# Designing an antibody Fv against an EthD family reductase

Target, an EthD family reductase: MKLVALYKKPADPEAFEKRYFEGHAPLMEQVPGLQEMKITRFKRTLAGEGFYMMVEMDFGDKETFNAAMQSQEMAAAGKDVNEFAADILTLMIAK

Starting Fv (chains H: and L:, numbered sequentially; target residues take no prefix): VH: EVQLVQSGAEVKKPGESLKISCKGSGYNFPLFNVGWVRQMPGKGLEWMGVILTLISDTRYSPSFQGQVTISADKSISTAYLQWSSLKASDTAMYYCAREPGGNDPDDDDDDREVWGKGTTVTVSS VL: QSVLTQPPSASGTPGQRVTISCSGSSSNSGRIIFYWYQQLPGTAPKLFIYRDNQRPSGVPDRFSGSKSGTSASLAISGLRSEDEADYYCAALDPKNYTMVFGTGTKVTVL

Here is the predicted structure of the unmutated complex.
């Protein structure tokens, strides 16, 4: 199971990326059971709503995922992303 | 079993503060949003707002923005609705509800909406 | 703010079909998702239709939902006395994570 974040284009992409990779990503890396964090940056929108960046956070099985979502480390990461990106974030659970 | 247990009825005077609670059990609380609904006596349902529980973000109906505070304490699986200064017009039934959220046909909990039984708030001079 | 308008009342005799309209114009640029709730007197609302036309387990198949653009409809076929209740539509704006309830319809079984 994966946690998937989609970010719309931020007002200041350079500041967003600095905040994300220097502040937020280290918090996500501490979440128990996180196996992989895959980052995709989007080049161009061909149709529909456009996004700037996608982050896929893979936790493996459902049990590991559920425990991770209840962790103090995930609570801290969730609070952190709310501080800088709540207005551009779409957050989803994937199989 | 998935449940939302709301705090007991309240009788208050105008100007007093109030915080009512909604405790979730039987599910992974951070993964589900909690909404609040007002129903004034003899009136229809009014959506007040929601907490996006995983990230602790709140969204309000424009009619309630600045009038109430929605919050949660994930460590005890509890959502809250709070007034700093009650008015007589706040007399109503208040429901909490766990919002349906899923697109997964293989997960029955994703499509199940759960409501609390409501908290009656009476504000009178 | 959007308003979802419902007729204030609807009535029928046992066995008849009753339909309840729900109309509004609250879409920003995304899909509007409709829900329908039944509320019996003195109880919390109960979800009867989700995601426009889906029934939760335990809701009779004589209840059906449909959507056309910014409008939705609830149909009750084979009307029974236990269907006498208030019915609310609701619309979710998934872009903003906000919801609005319709004005409500009292269904009376004659």
């Amino acid at each position: 199971m994966k946690l998937v974040a989609l970010y719309k284009k931020p007002a200041d992409p350079e500041a967003f990326e600095k905040r994300y990779f220097e502040g937020h990503a280290p918090l996500m890396e501490q979440v128990p059971g996180l196996q992989e964090m895959k980052i995709t940056r989007f080049k161009r929108t061909l149709a529909g709503e456009g996004f700037y960046m996608m982050v896929e956070m893979d936790f493996g099985d459902k049990e590991t995922f559920n425990a991770a979502m209840q962790s103090q480390e995930m609570a801290a990461a969730g609070k952190d992303v709310n501080e800088f990106a709540a207005d551009i974030l779409t957050l989803m659970i994937a199989k | 079993e998935v449940q939302l247990v709301q705090s007991g009825a309240e009788v208050k005077k105008p100007g007093e503060s109030l915080k009512i609670s909604c405790k979730g059990s039987g599910y992974n609380f951070p993964l589900f949003n909690v909404g609040w609904v007002r129903q004034m006596p003899g009136k229809g349902l009014e959506w007040m707002g929601v907490i996006l529980t995983l990230i602790s973000d709140t969204r309000y109906s424009p009619s309630f923005q600045g009038q109430v505070t929605i919050s949660a304490d994930k460590s005890i699986s509890t959502a809250y609705l709070q007034w700093s200064s009650l008015k007589a017009s706040d007399t109503a039934m208040y429901y909490c509800a766990r919002e349906p959220g899923g697109n997964d046909p293989d997960d029955d909990d994703d499509d199940r909406e759960v409501w609390g039984k409501g908290t009656t708030v009476t504000v009178s001079s | 703010q959007s308003v979802l308008t419902q007729p204030p009342s609807a009535s029928g005799t046992p066995g008849q079909r009753v339909t309840i309209s729900c109309s509004g114009s609250s879409s920003n640029s995304g899909r509007i998702i409709f829900y329908w709730y039944q509320q019996l007197p003195g109880t919390a609302p109960k979800l009867f239709i989700y995601r426009d036309n889906q029934r939760p387990s335990g809701v009779p198949d004589r209840f059906s939902g449909s959507k056309s653009g910014t409008s939705a409809s609830l149909a009750i076929s084979g009307l029974r006395s236990e269907d006498e209740a208030d019915y609310y539509c609701a619309a979710l704006d998934p872009k903003n994570y906000t919801m609005v309830f319709g004005t409500g319809t009292k269904v009376t079984v004659l």

Every structure here, like every gain, loss or tie, is computed rather than measured.

## CDR-H1, CDR-H2 and the target's helices

If H:L54->Y goes into CDR-H2, is the complex more or less stable?

Result: Far less stable, by prediction. The leucine nestles against L3, M69, M74 and L91, while the tyrosine mutant cannot be placed reliably. This greasy patch may lack room for a ring. The starting design remains the running best.

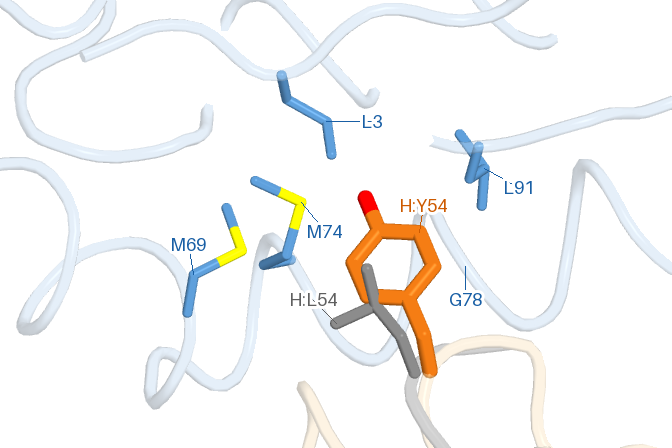
H:L54->Y, old side chain gray and new orange, with target L3, M69, M74 and L91 in blue. Throughout, dashed lines are the polar contacts of just the one model drawn; only those that persist from model to model count as bonds in the text.

True or false: H:N28->T, in CDR-H1, loosens binding.

Result: False; predicted binding is tighter, and this mutant becomes the running best. Asparagine hydrogen-bonds to Q70 and the N66 backbone, whereas threonine simply rests on N66. Framework residue H:K74 gains a backbone hydrogen bond with Q70, and H:S56 loses one with N82. The compact threonine may let the binder settle better against this helix.

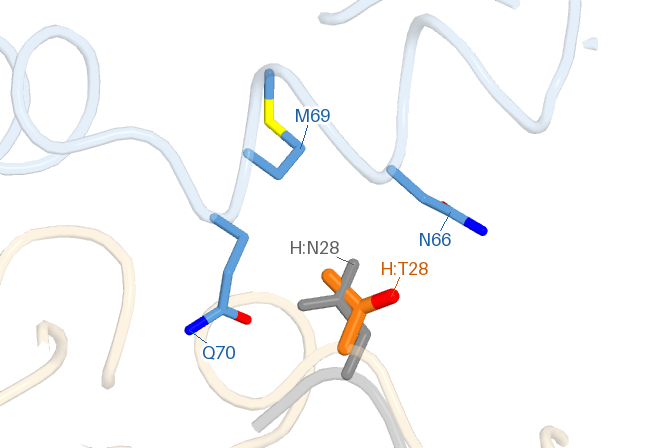
H:N28->T beside target N66, M69 and Q70.

What do H:L31->G and H:L54->I together do to binding?

Result: Modelled binding becomes much weaker. In CDR-H1, H:L31 covers F65, M69 and I93; glycine only grazes the last two. H:I54 keeps the leucine's partners except L3, and the H:K74 bond to Q70 disappears. Lost hydrophobic burial is a likely cause, though this pair cannot separate the substitutions.

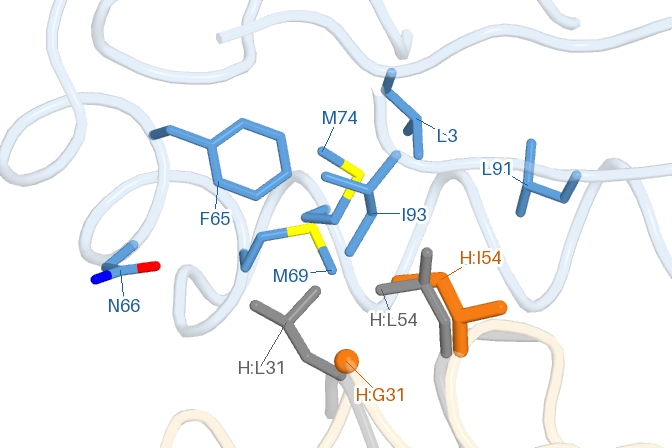
H:L31->G and H:L54->I among target L3, F65, M69, M74, L91 and I93.

After H:I55->Y and H:D57->W in CDR-H2, does binding go down?

Result: Yes, predicted binding drops sharply. Tyrosine keeps the isoleucine's contacts with G78, V81 and L89 and adds M74 and L91, but loses the backbone hydrogen bond with N82. Where aspartate only leans on N82, tryptophan also hydrogen-bonds to it and reaches A86 and L89. These richer contacts do not explain the drop; perhaps two large rings strain the loop.

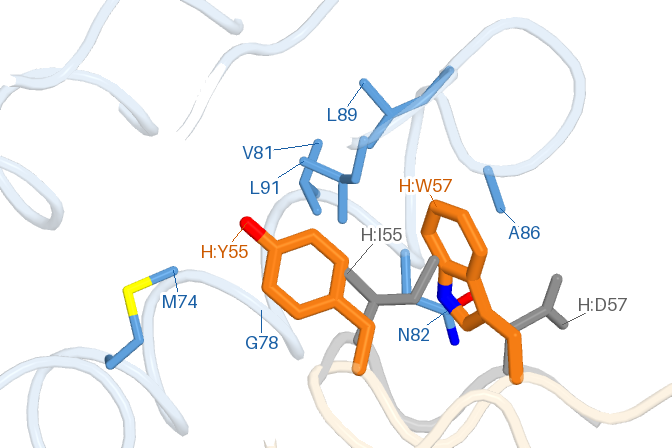
H:I55->Y and H:D57->W with target M74, G78, V81, N82, A86 and L89.

Are H:I55->V and H:D57->Q tolerated without loss of affinity?

Result: No, computed affinity falls. Glutamine adds a hydrogen bond to N82 and contact with A86, but the shorter valine merely brushes the isoleucine's partners. The H:K74 bond to Q70 and a salt bridge from H:D107 to K62 also go. Those losses may outweigh the additions.

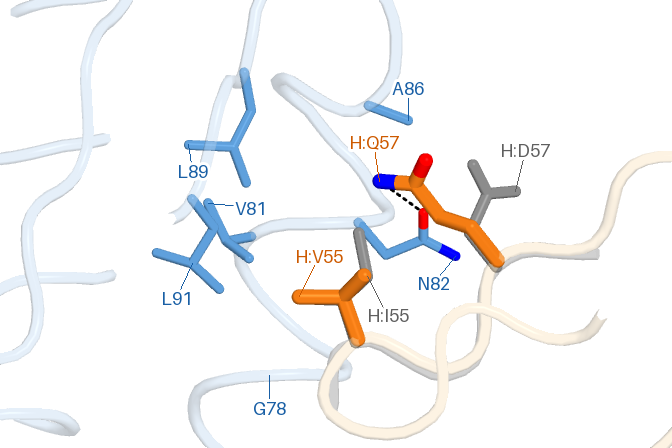
H:I55->V and H:D57->Q near target G78, V81, N82, A86 and L89.

With H:S56->K in CDR-H2, is the complex more or less stable?

Result: Much less stable in the model. Both serine and lysine scarcely reach N82, but neighbouring H:I55 loses its backbone hydrogen bond to that residue. Direct contacts explain little, so the long, charged side chain may act through loop shape.

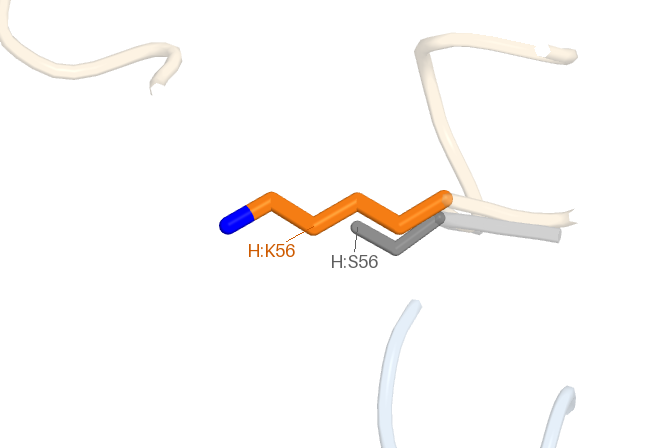
H:S56->K, with no target residue close enough to draw.

True or false: the CDR-H1 mutant H:P30->E binds less tightly than the running best.

Result: True, and by a wide predicted margin. Both residues lie against M69 and Q70. However, H:T28 slides from N66 to Q70 and H:K74 lets go of Q70 and A75, although H:S56 regains its bond with N82. Proline's rigid ring may hold the loop in register, and a charge may sit poorly beside methionine.

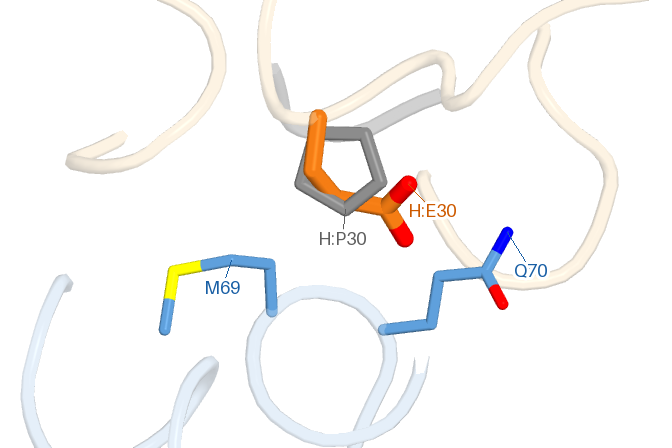
H:P30->E against target M69 and Q70.

What consequence does H:L31->I have for binding?

Result: Predicted binding strengthens, and the substitution joins H:T28 in the running best. Isoleucine retains M69 and I93 but, in this model, gives up the leucine's contact with F65. The contacts do not account for the gain; branching nearer the backbone may steady the loop while keeping it hydrophobic.

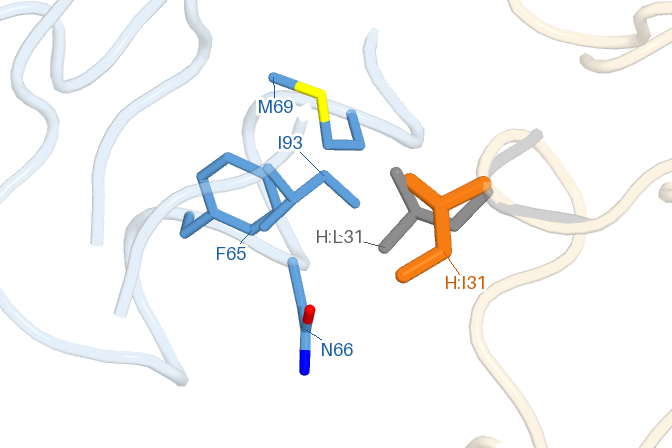
H:L31->I with target F65, N66, M69 and I93.

## CDR-H3 and the polar contacts at K62 and N82

Does binding go down after H:D110->E in CDR-H3?

Result: No, computed binding stays about level, and the running best keeps aspartate. That residue has no lasting target contact, while the longer glutamate forms a salt bridge with K62. The attraction may only repay the cost of shedding water and ordering a flexible side chain.

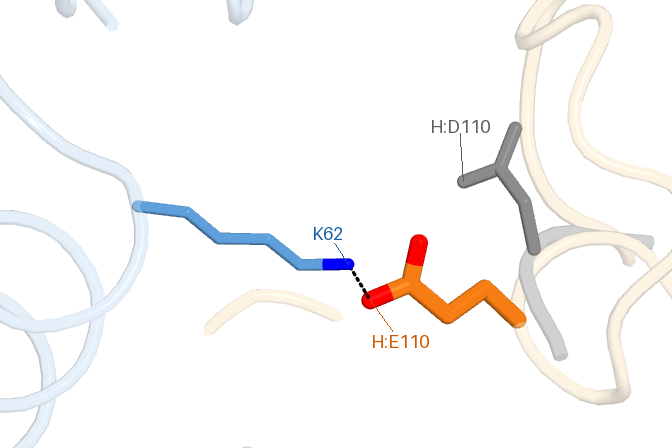
H:D110->E and target K62.

Can the binder take H:D57->N with the CDR-H3 substitution H:P100->I without losing affinity?

Result: Yes, and predicted affinity even improves, so both enter the running best. Asparagine keeps the aspartate's contact with N82 and adds a hydrogen bond, plausibly because its similarly sized amide can both donate and accept. Neither residue at H:100 touches the target consistently, but an indirect effect is possible, so the credit belongs to the pair.

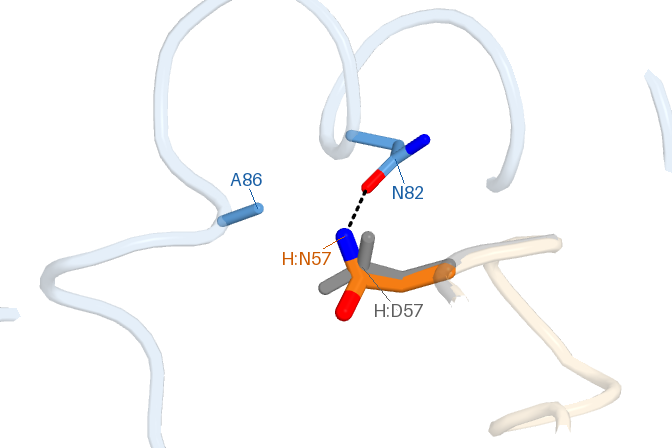
H:D57->N beside target N82 and A86.

Would H:N57->R with H:D107->G make the complex more or less stable?

Result: Less stable, as modelled. Arginine touches N82 and A86 and forms a salt bridge with D87, but forfeits the hydrogen bond to N82. Glycine removes the CDR-H3 salt bridge to K62, which H:D108 takes over. The new charge pairs seem not to make up for the original arrangement.

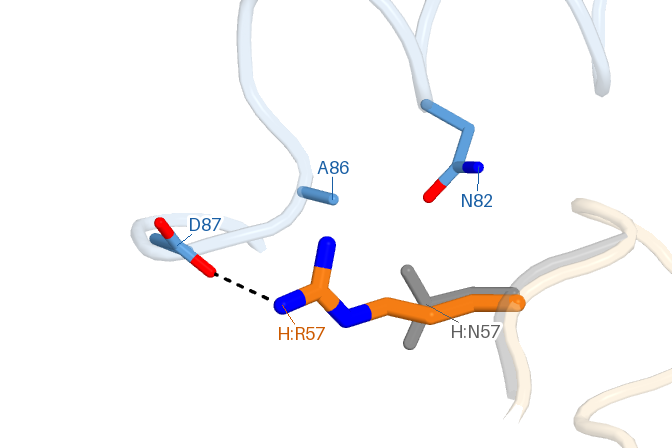
H:N57->R with target N82, A86 and D87.

## The hydrophobic patch and its rim

True or false: H:L54->I alone weakens binding.

Result: False; predicted binding is roughly equal, and leucine stays. In the running best it meets L3, M69 and M74, whereas isoleucine meets M74 and L91. H:I31, which by now touches F65, loses that contact. The patch apparently accepts either aliphatic shape. This points to H:L31->G as the main cost in the earlier pair, although the background has since changed.

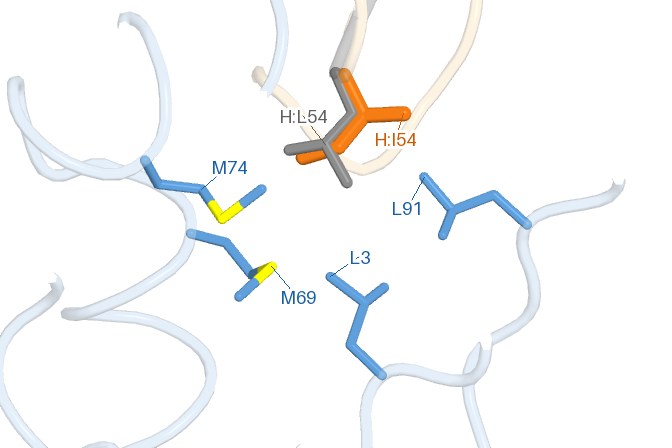
H:L54->I among target L3, M69, M74 and L91.

How does binding respond to H:F29->H in CDR-H1 together with H:L54->F?

Result: It is expected to become far weaker. H:F29 only skims Q70 and H:L54 sits in the hydrophobic patch; with both replaced, no dependable bound arrangement emerges. The echo of H:L54->Y suggests that rings fit poorly there, but histidine could also disturb CDR-H1.

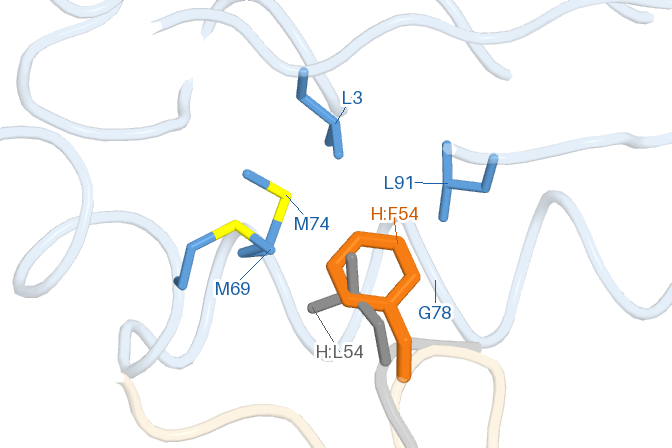
H:L54->F with target L3, M69, M74, G78 and L91.

Following H:T28->I and H:P30->Y, does binding fall?

Result: Yes, steeply in the prediction. Isoleucine loses the threonine's hold on N66. Tyrosine hydrogen-bonds to N66 and keeps the proline's contacts with M69 and Q70, but the binder shifts. CDR-H2 gains contacts with N82, A86 and L91, while H:I31 leaves F65 and M69 and H:L54 leaves M74. Disrupted hydrophobic packing probably outweighs the gains.

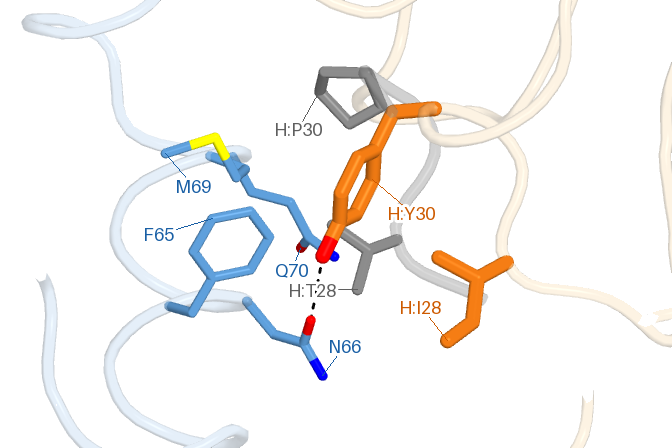
H:T28->I and H:P30->Y near target F65, N66, M69 and Q70.

Is affinity preserved with H:F29->W and H:N57->L?

Result: No, the computed loss is large. Tryptophan presses on Q70 more than phenylalanine does, and leucine trades N82 for A86. H:I55 regains its backbone bond with N82, but H:I31 loses F65 and H:K74 loses its bond with Q70. The missing amide, the bulkier ring or both could be responsible.

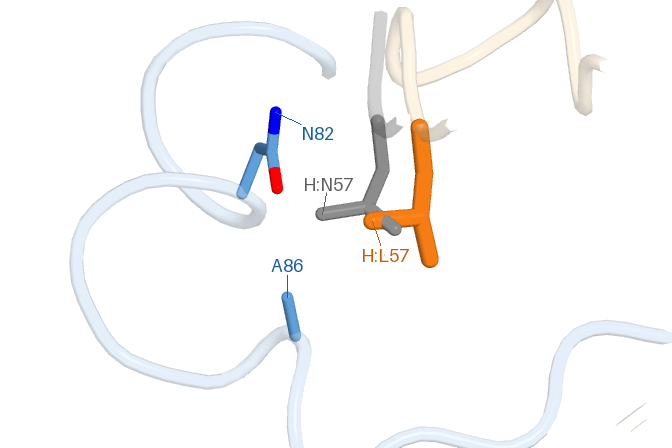
H:N57->L beside target N82 and A86.

If H:I55->H and H:S56->L go in, is the complex more or less stable?

Result: Far less stable, by prediction. In the running best, H:I55 lies on G78 and V81, and H:S56 hardly meets N82. The mutant yields no trustworthy placement, so its contacts cannot be read. A polar ring may suit that nonpolar surface poorly, or the loop may need its small serine.

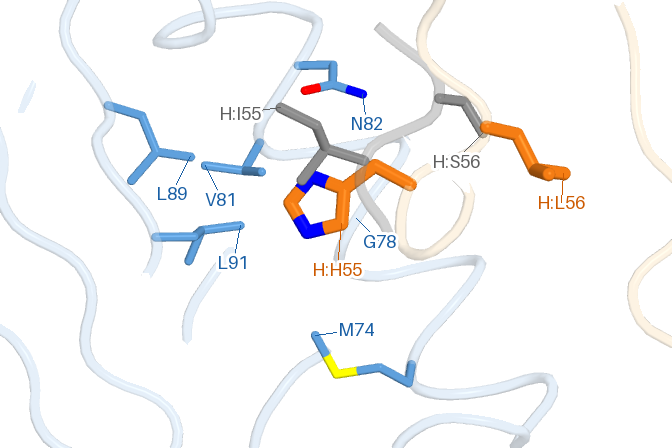
H:I55->H and H:S56->L with target M74, G78, V81, N82, L89 and L91.

## The whole interface

The best design carries H:N28->T, H:L31->I, H:D57->N and H:P100->I. Its interface is modelled with confidence, and it is predicted to bind far better than the start.

Its sequence: VH: EVQLVQSGAEVKKPGESLKISCKGSGYTFPIFNVGWVRQMPGKGLEWMGVILTLISNTRYSPSFQGQVTISADKSISTAYLQWSSLKASDTAMYYCAREIGGNDPDDDDDDREVWGKGTTVTVSS VL: QSVLTQPPSASGTPGQRVTISCSGSSSNSGRIIFYWYQQLPGTAPKLFIYRDNQRPSGVPDRFSGSKSGTSASLAISGLRSEDEADYYCAALDPKNYTMVFGTGTKVTVL

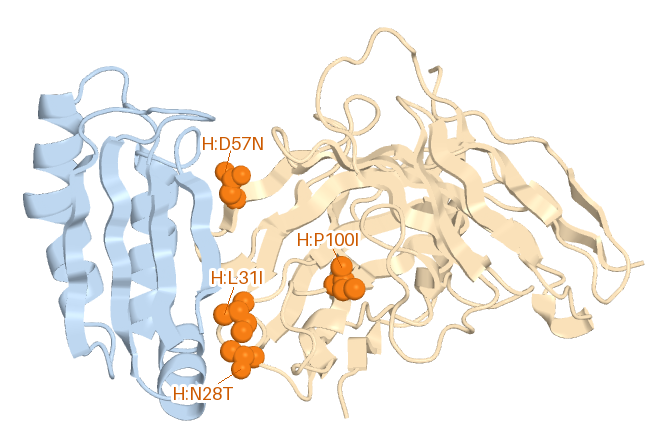
The final complex, target pale blue and binder pale orange, with side chains that differ from the start as orange spheres.

The predictions favor medium-sized aliphatic side chains at the centre: isoleucine at H:31 against F65, M69 and I93, leucine or isoleucine at H:54 beside M74, and isoleucine at H:55 over G78 and V81. Around them, they favor threonine at H:28 on N66, proline at H:30, serine at H:56, and a small amide at H:57 bonding to N82, the last tested only alongside H:I100. The best model also keeps H:K74 against Q70 and A75, and pairs acidic H:D104 and H:D107 with K95 and K62.

They disfavor rings at H:54, glycine at H:31, glutamate at H:30 and lysine at H:56. Replacing H:F29 or H:I55, or enlarging H:57, also fares poorly, though that evidence comes only from paired substitutions. An extra hydrogen bond or salt bridge is no assurance of better predicted binding, especially when existing packing is disturbed.